The target is a GntR family transcriptional regulator from a Bacillota bacterium, possibly a single domain of it.

Target sequence: MDIVLSSKSPLPIYKQIEECIKSDILSRKLKGDEPLPSIRQLASSLKISVITIKNAYEELEKDGFIYSCPGKGFYVCFFTEAQLRLYKKAIVKQTIENQMSYLRPMGISEEEIKDVFKNVK
Starting nanobody, numbered sequentially along the chain: QVQLQESGGGLVQAGGSLRLSCAASGTTRGIRFSGWYRQAPGKERELVASIYSRTLTDYADSVKGRFTISRDNAKNTVYLQMNSLKPEDTAVYYCAVQRAQRRESEPSYLYWGQGTQVTVSS

Computed backbone of the complex, before any changes:
């Protein structure tokens, strides 16, 4: 599990944690039925509050990425390959739409953007 | 087991707006997919708007720019804001949700509401 927090990010810390864990689940770095670190373990490891980790885990559970087992902790939910493809497609569409909304007012054309994408590795 | 209660349908003139609500109760933790479908007489039911998590939305081409789906996780409620309505939008609208599977062995059911009628007059 790869959690990288940035003070330069506009996202709150709990949201950064949530996004890192989502990314690891979507990429299969965290597999179904895999245990997550306890809230206390992760808070200690990242040197942040327990409440921040608890909030991130609660949001992930509400969105169906992880589940809790009382007295045992949190685990990664099961996804089929088809479900992962749908999530990834939605992320790509949303990310590109957000960037286009940011770029259009600057007068940057769709052709200029497409040219840049031709050179992305 | 999820129960869905839809509201907000009705009769509206072309160009008008409606907001549909779908309140979920029962075992509502871990909803991965929420969607609004519609079915006009003699046609197949079609997905018009969907949301994966709170921010990952998708729309049928026929409603893009006019309809907005959103979800309030605290209220377990999914909304469909329908603007610039056209007579072609007349249909029964159904909400549907799918819960996360904890393990592969768990069933993956799509739960449906009973539907709410939307009628758009000329």
């Amino acid at each position: 599990m790869d959690i990288v927090l940035s003070s330069k990010s506009p996202l709150p810390i709990y949201k950064q944690i949530e996004e890192c864990i989502k990314s690891d689940i979507l990429s299969r770095k965290l597999k179904g039925d895999e245990p997550l670190p306890s809230i206390r373990q992760l808070a200690s490891s990242l040197k942040i509050s327990v409440i921040t980790i608890k909030n991130a885990y609660e949001e992930l559970e509400k969105d169906g990425f992880i589940y809790s087992c009382p007295g045992k902790g949190f685990y990664v939910c099961f996804f089929t390959e088809a479900q992962l493809r749908l999530y990834k497609k939605a992320i790509v569409k949303q990310t590109i739409e957000n960037q286009m909304s940011y770029l259009r007012p600057m007068g940057i054309s769709e052709e200029e953007i497409k040219d840049v994408f031709k050179n992305v590795k | 087991q999820v129960q869905l209660q839809e509201s907000g349908g009705g009769l509206v003139q072309a160009g008008g707006s409606l907001r549909l609500s779908c309140a979920a109760s029962g075992t509502t933790r871990g909803i991965r997919f929420s969607g609004w479908y519609r079915q006009a007489p003699g046609k197949e039911r079609e997905l018009v708007a969907s949301i994966y998590s709170r921010t990952l939305t998708d729309y049928a081409d026929s409603v893009k720019g006019r309809f907005t789906i959103s979800r309030d996780n605290a209220k377990n409620t999914v909304y469909l804001q329908m603007n610039s309505l056209k007579p072609e939008d007349t249909a029964v609208y159904y909400c549907a949700v799918q819960r996360a599977q904890r393990r592969e062995s768990e069933p993956s059911y799509l739960y449906w509401g009973q539907g709410t009628q939307v009628t758009v007059s000329s």

The structures here are computed models, and the outcomes rest on predicted interface scores, not on measured affinities.

The first candidate carried Y52I+R102S. In the starting design, Y52 in CDR2 lay against the target's Y87, while R102 in CDR3 rested on the target's Y67 and paired backbone to backbone with its F78. The candidate was a poorer predicted binder, so the starting design remained the parent. I52 reached the target's L86 as well as Y87, and S102 still met Y67, but the pairing with F78 was gone. One plausible reason is that both new side chains are smaller and fill less space against the two target tyrosines.

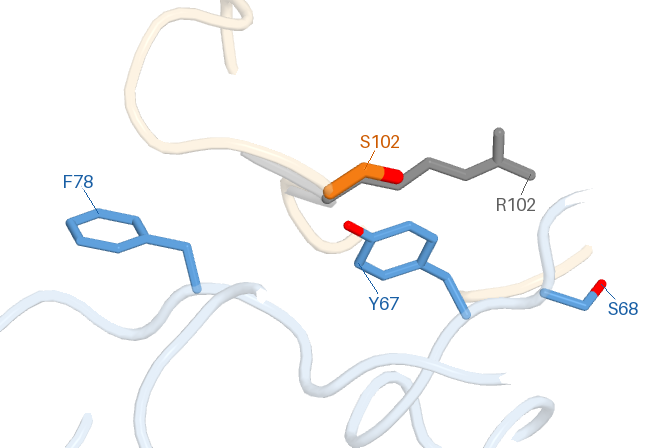
Close-up of R102S with the target's Y67, S68 and F78; the old side chain is gray, the new one orange and the target's residues blue. The close-ups each come from a single predicted structure, whose polar contacts are dashed; the text counts only contacts that most of the models share.

Next came T55Q+Q101F. T55 in CDR2 made only slight contact with the target's Q94. Q101 in CDR3 lay against the target's F78 and paired with it through the backbone. This candidate underperformed the parent in silico and was dropped. F101 kept both contacts with F78 and spread onto the target's T80 and Q83, the backbone of Q55 hydrogen-bonded to Q94, and the binder's Q98 gained a hydrogen bond to Q83. Only R102's backbone pairing with F78 was lost. The contacts mostly grew, so they do not explain the drop.

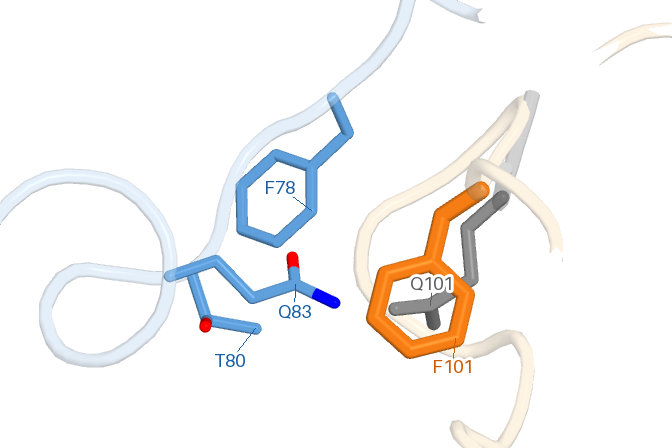
Close-up of Q101F with the target's F78, T80 and Q83.

R32F was tried alone. The side chain of R32, in CDR1, hydrogen-bonded to the backbone of the target's G64 and F78 and to Q83, and also lay on F79. Predicted affinity was higher with phenylalanine, and this candidate became the parent. F32 gave up the hydrogen bonds and settled among the target's G64, F65, F79 and Y87. Three of those four are aromatic, so a flat, greasy ring probably suits the spot better than a charged chain. As the only substitution, R32F can take the credit.

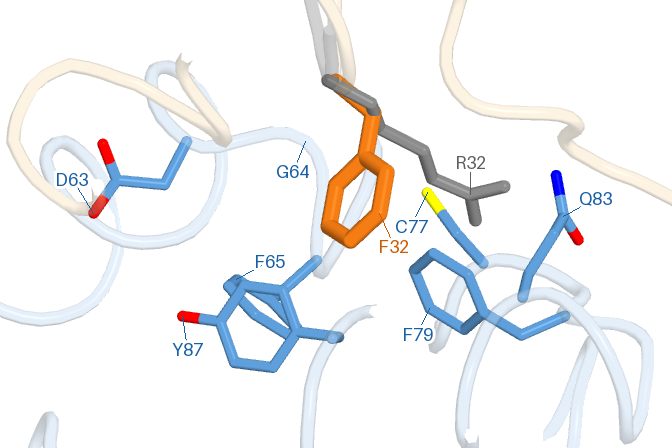
Close-up of R32F with the target's D63, G64, F65, C77, F79, Q83 and Y87.

The following candidate joined S53G+A100P. S53 in CDR2 lay against the target's D63, its side chain hydrogen-bonded to that residue's backbone. A100 in CDR3 sat on the target's G64 and C77. The pair outperformed the parent in silico and was carried forward. G53 kept only a slight touch on D63, while P100 held the same two neighbors as the alanine. Elsewhere, the binder's I31 now paired through the backbone with the target's K62, N73 also met K62, and R102 lost its backbone pairing with F78. The contacts do not show which substitution helped.

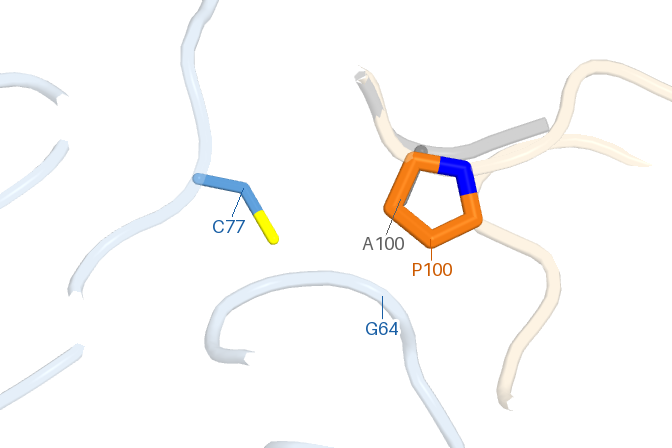
Close-up of A100P with the target's G64 and C77.

I31E+Y52W changed two CDR loops at once. I31 in CDR1 had the backbone pairing with the target's K62, and Y52 rested on its Y87 and A90. The result was a much poorer predicted binder, and the parent stood. W52 kept both neighbors and added the target's L86, but E31 merely brushed D63. The binder's R71 and N73 both lost contacts with K62, and R54 moved against that lysine despite their matching charges. A likely contributor is E31's negative charge, placed near the equally negative D63.

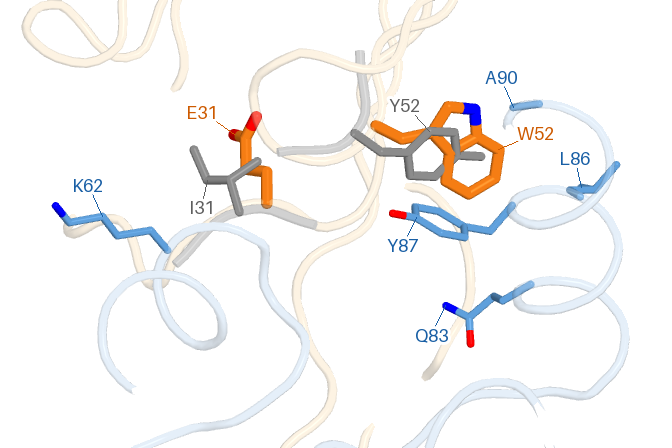
Close-up of Y52W and I31E with the target's K62, Q83, L86, Y87 and A90.

In R29F+R54S, both parent residues were arginines. R29 in CDR1 lightly touched the target's E61, K62 and S68. R54 in CDR2 formed a salt bridge with E59 but also sat near the positively charged K15. Predicted affinity was essentially unchanged, and the parent was kept. F29 had no lasting contact with the target, whereas S54 hydrogen-bonded to D63 through both backbone and side chain. T55 lost a backbone hydrogen bond to Q94. The new bonds to D63 may have offset the lost salt bridge.

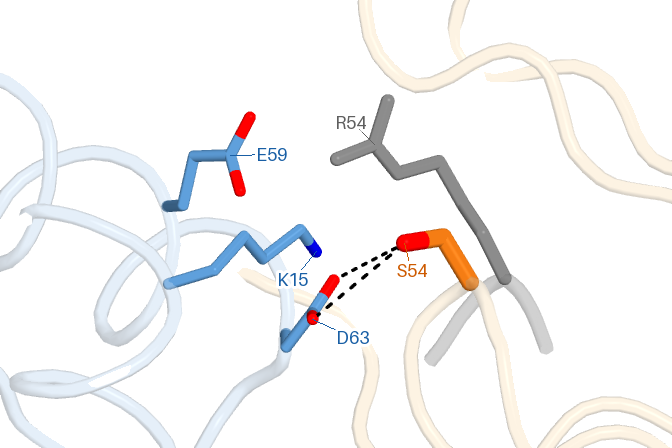
Close-up of R54S with the target's K15, E59 and D63.

R29N+Y59F followed. R29 had the same light contacts as before, and the backbone of Y59, in CDR2, hydrogen-bonded to the target's K93. The candidate performed on a par with the parent, which was retained. N29 grazed only E61, and F59 only K93. Neither original side chain had a strong hold on the target, which may be why so little changed.

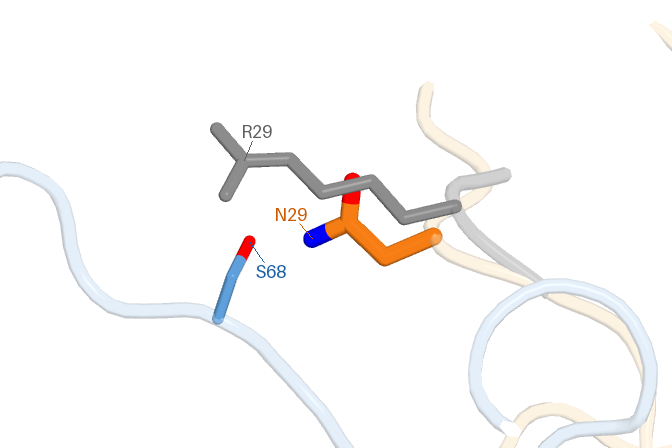
Close-up of R29N with the target's S68.

F32G+P100A removed bulk from two loops. F32 lay against the target's F65, F79 and Y87, and P100 against its G64 and C77. Surprisingly, the prediction came out level, and the parent stayed in place. G32 only skimmed D63 and G64, and A100 kept G64 alone. Yet the binder's R29 formed a salt bridge with the target's E61, and the side chain of Y52 hydrogen-bonded to the backbone of G64. These new polar contacts may have made up for the lost ring.

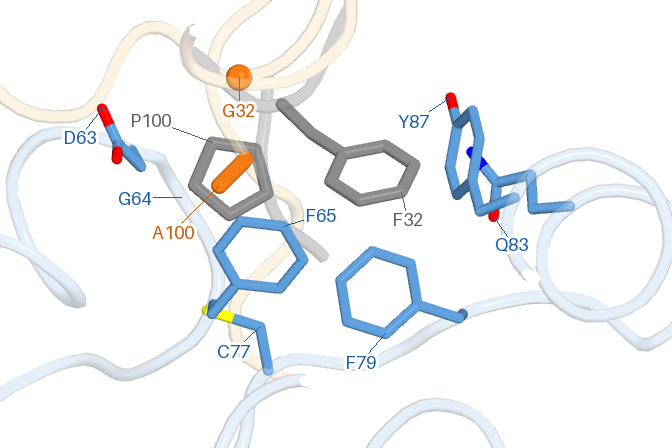
Close-up of F32G and P100A with the target's D63, G64, F65, C77, F79, Q83 and Y87.

The next candidate held G30D+F32L, both in CDR1. G30 brushed the target's E61 and K62, and F32 filled its place among F65, F79 and Y87. Predicted affinity was far lower, so the parent did not change. D30 had the same light contacts as the glycine, but L32 kept only F79. I31 lost its backbone pairing with the target's K62, and Q98 its hydrogen bond to Q83. Leucine is greasy but has no aromatic ring, and probably covers this patch less well.

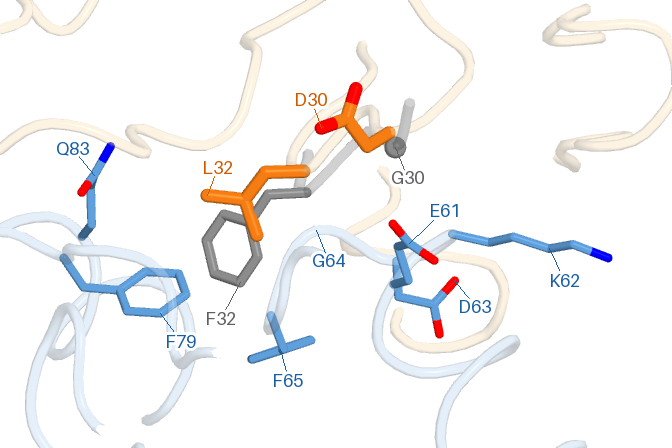
Close-up of F32L and G30D with the target's E61, K62, D63, G64, F65, F79 and Q83.

F32L appeared again in F32L+L56K. L56 in CDR2 touched the target's Y87, A90, I91 and Q94, while F32 sat as before. This candidate strongly underperformed the parent in silico and was set aside. L32 now reached F65 and F79 but not Y87, and K56 kept only Y87 and I91. A charged lysine is probably a poor match for the largely nonpolar surface under position 56, though the loss cannot be divided between the two substitutions.

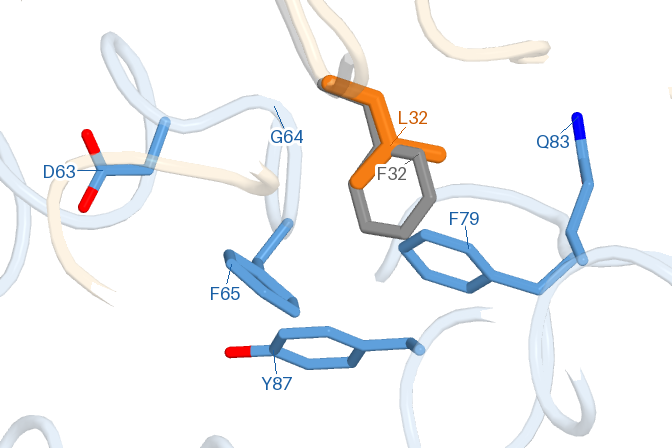
Close-up of F32L with the target's D63, G64, F65, F79, Q83 and Y87.

F32K+Y52V replaced two aromatic residues, F32 against the target's F65, F79 and Y87, and Y52 against its Y87 and A90. It was a far poorer predicted binder, and the parent remained. The model could not place either new side chain reliably, so no new contacts can be read from it. Losing both rings from an aromatic part of the target is a reasonable suspect, but no more than that.

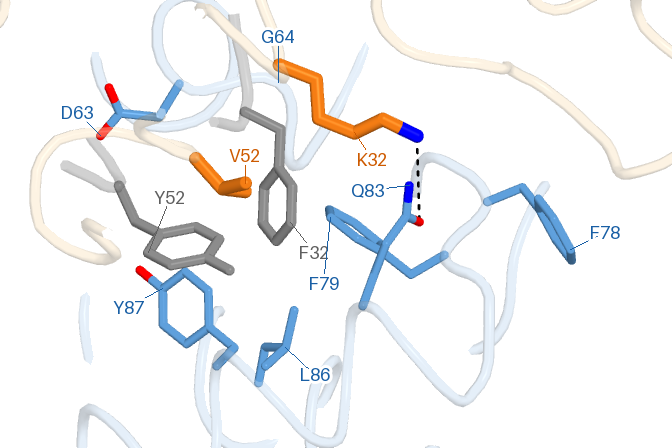
Close-up of F32K and Y52V with the target's D63, G64, F78, F79, Q83, L86 and Y87.

T57R was a single substitution in CDR2, where T57 had only slight contact with the target's Q94. The outcome was a near tie, and the parent was not replaced. R57 hydrogen-bonded to Q94 through its backbone, not its new side chain. The longer, charged side chain therefore seems to have found little to hold on to.

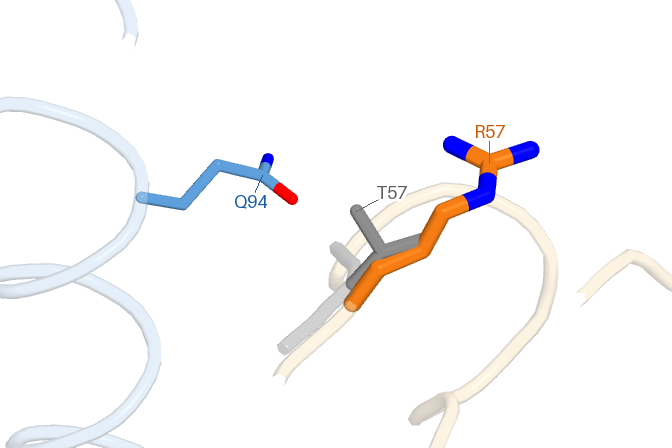
Close-up of T57R with the target's Q94.

G30K+F32M returned to CDR1, with G30 brushing the target's E61 and K62 and F32 on F65, F79 and Y87. Predicted affinity fell a long way, and the parent was kept. K30 did settle against the oppositely charged E61, but M32 held only F79, and the binder's I31 and N73 both lost contacts with K62. Any attraction to E61 evidently did not make up for what was lost, perhaps including the aromatic ring.

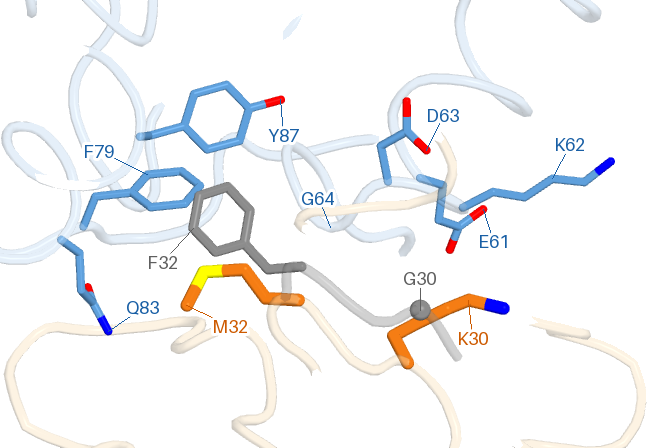
Close-up of F32M and G30K with the target's E61, K62, D63, G64, F79, Q83 and Y87.

P100V+R102V altered CDR3, where P100 touched the target's G64 and C77 and R102 lay on its Y67. The candidate was a much poorer predicted binder, leaving the parent as it was. V100 kept both neighbors and added F79, and V102 still met Y67. I31's backbone pairing with K62 disappeared. Valine is shorter than arginine and uncharged, which may weaken the hold on Y67, but the pair does not isolate position 102.

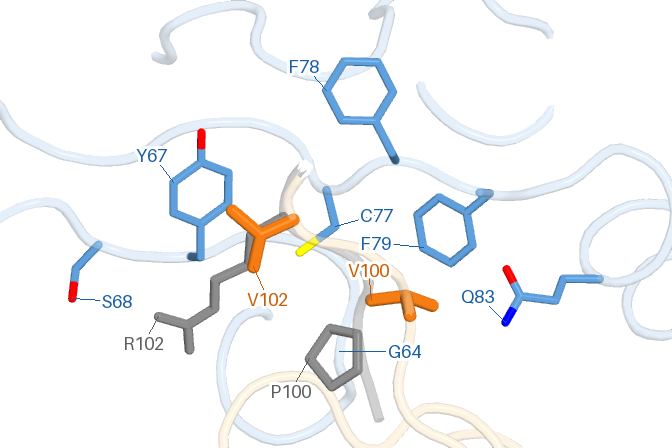
Close-up of P100V and R102V with the target's G64, Y67, S68, C77, F78, F79 and Q83.

Y52V+L56R worked on CDR2, where Y52 covered the target's Y87 and A90, and L56 covered Y87, A90, I91 and Q94. It underperformed the parent in silico and was not adopted. V52 touched L86 and Y87, while R56 formed a salt bridge with the target's E19 and kept Y87 and I91. Both positions lost A90. The new salt bridge probably did not repay the nonpolar contact given up.

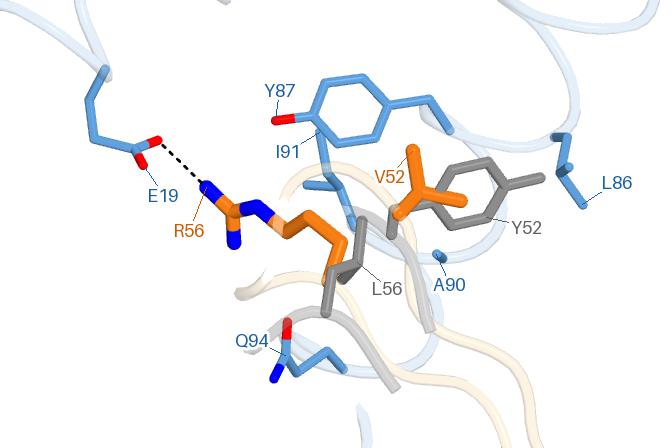
Close-up of L56R and Y52V with the target's E19, L86, Y87, A90, I91 and Q94.

Q98L+R99K changed two neighbors in CDR3. The side chain of Q98 hydrogen-bonded to the target's Q83, and R99 had no lasting contact with the target. The candidate was a better predicted binder and became the parent. L98 only brushed Q83, and K99, like the arginine, touched nothing for long. P100 gained the target's F79, but I31's pairing with K62 and R54's salt bridge with E59 were lost. More contacts went than came, so the gain is unexplained.

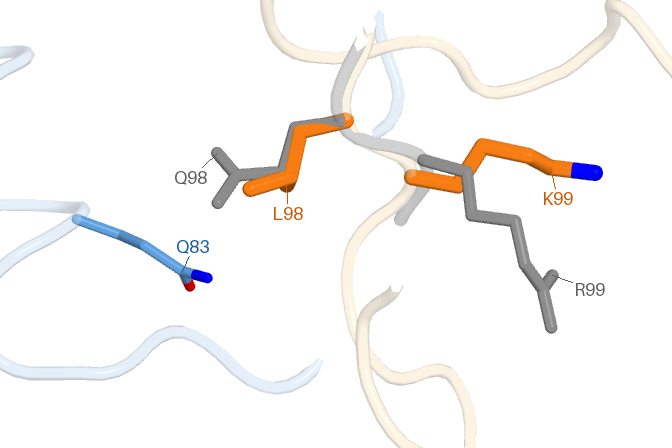
Close-up of Q98L and R99K with the target's Q83.

I31W+R102K was built on that new parent, in which I31 lightly touched the target's K62, D63 and G64, and R102 lay on Y67. Predicted affinity was lower, and the parent held. W31 regained the backbone pairing with K62, K102 stayed on Y67, and R54 formed salt bridges with E59 and D63. P100, however, lost F79. Lysine keeps arginine's positive charge, so charge alone may not be what position 102 needs.

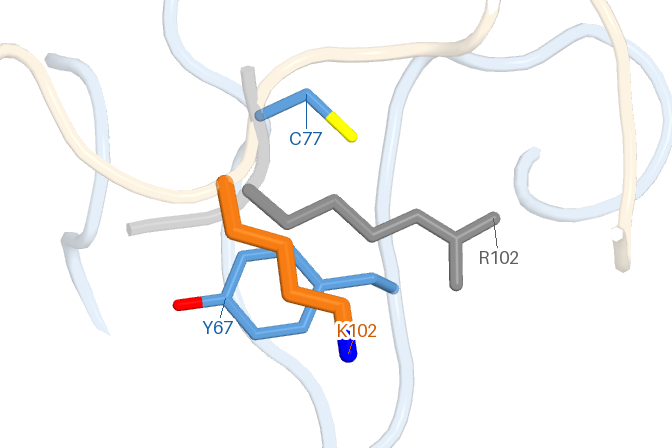
Close-up of R102K with the target's Y67 and C77.

F32M+R102L again paired CDR1 with CDR3. F32 lay against the target's F65, F79 and Y87, and R102 against its Y67. The candidate was a far poorer predicted binder, and the parent was unchanged. M32 kept F79 and Y87 but lost F65, and L102 still touched Y67. New salt bridges, from R54 to the target's E59 and from K64 to its E97, did not rescue it. Methionine's lack of an aromatic ring is a likely part of the cause.

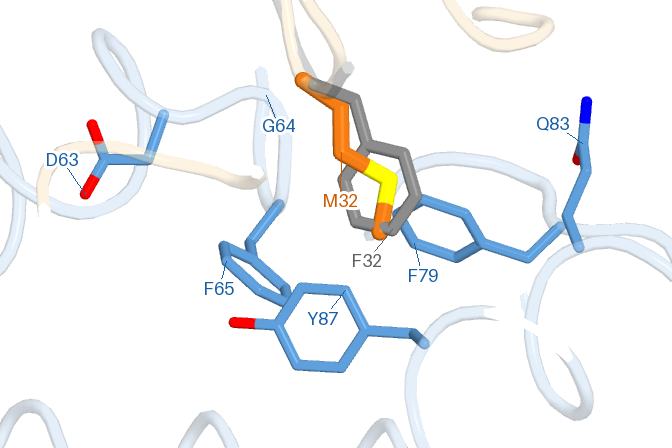
Close-up of F32M with the target's D63, G64, F65, F79, Q83 and Y87.

The best design overall is therefore the parent carrying R32F+S53G+A100P+Q98L+R99K, which was a far better predicted binder than the starting nanobody.

Best design: QVQLQESGGGLVQAGGSLRLSCAASGTTRGIFFSGWYRQAPGKERELVASIYGRTLTDYADSVKGRFTISRDNAKNTVYLQMNSLKPEDTAVYYCAVLKPQRRESEPSYLYWGQGTQVTVSS

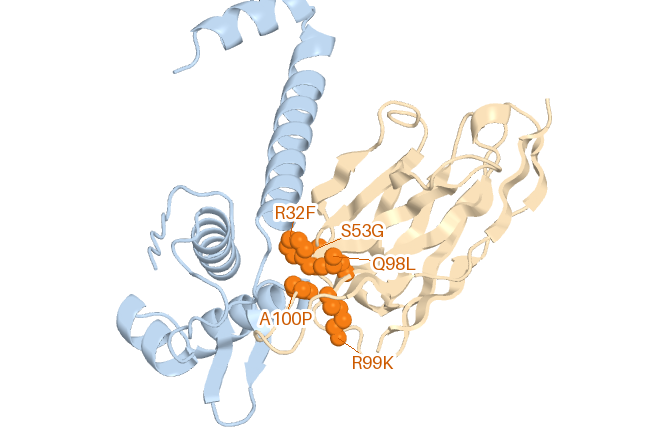
The whole final complex, with the target pale blue, the binder pale orange and the side chains that differ from the start shown as orange spheres.

For this target, the predictions favor a binder that covers the aromatic and nonpolar surface around F65, F79, Y87, A90 and I91. At binder position 32 they favor phenylalanine. Leucine, methionine and lysine all appeared in much poorer candidates, always beside a second substitution, though glycine paired with P100A came out level. Position 52 is best left as tyrosine, since isoleucine, tryptophan and valine each came in losing pairs. Position 56 favors leucine, and the charged lysine and arginine are best avoided there. Position 102 favors arginine against the target's Y67: serine, valine, lysine and leucine all featured in losing pairs, even though each still touched that tyrosine.

Q101 pairs with the target's F78 through its backbone, and D58 forms a salt bridge with K93. Both are sensible to keep, although D58 was never varied and Q101F was tried only alongside T55Q. At position 100, proline came in with a gain, alanine was tolerated beside F32G, and valine fared badly beside R102V. Changes at 29, 54, 57 and 59 cost little, which makes those positions the freer ones. Negative charge near the target's D63 looks risky, as I31E suggests. Finally, added contacts or salt bridges did not reliably bring a better prediction, so they are weak grounds for giving up a well-fitted side chain.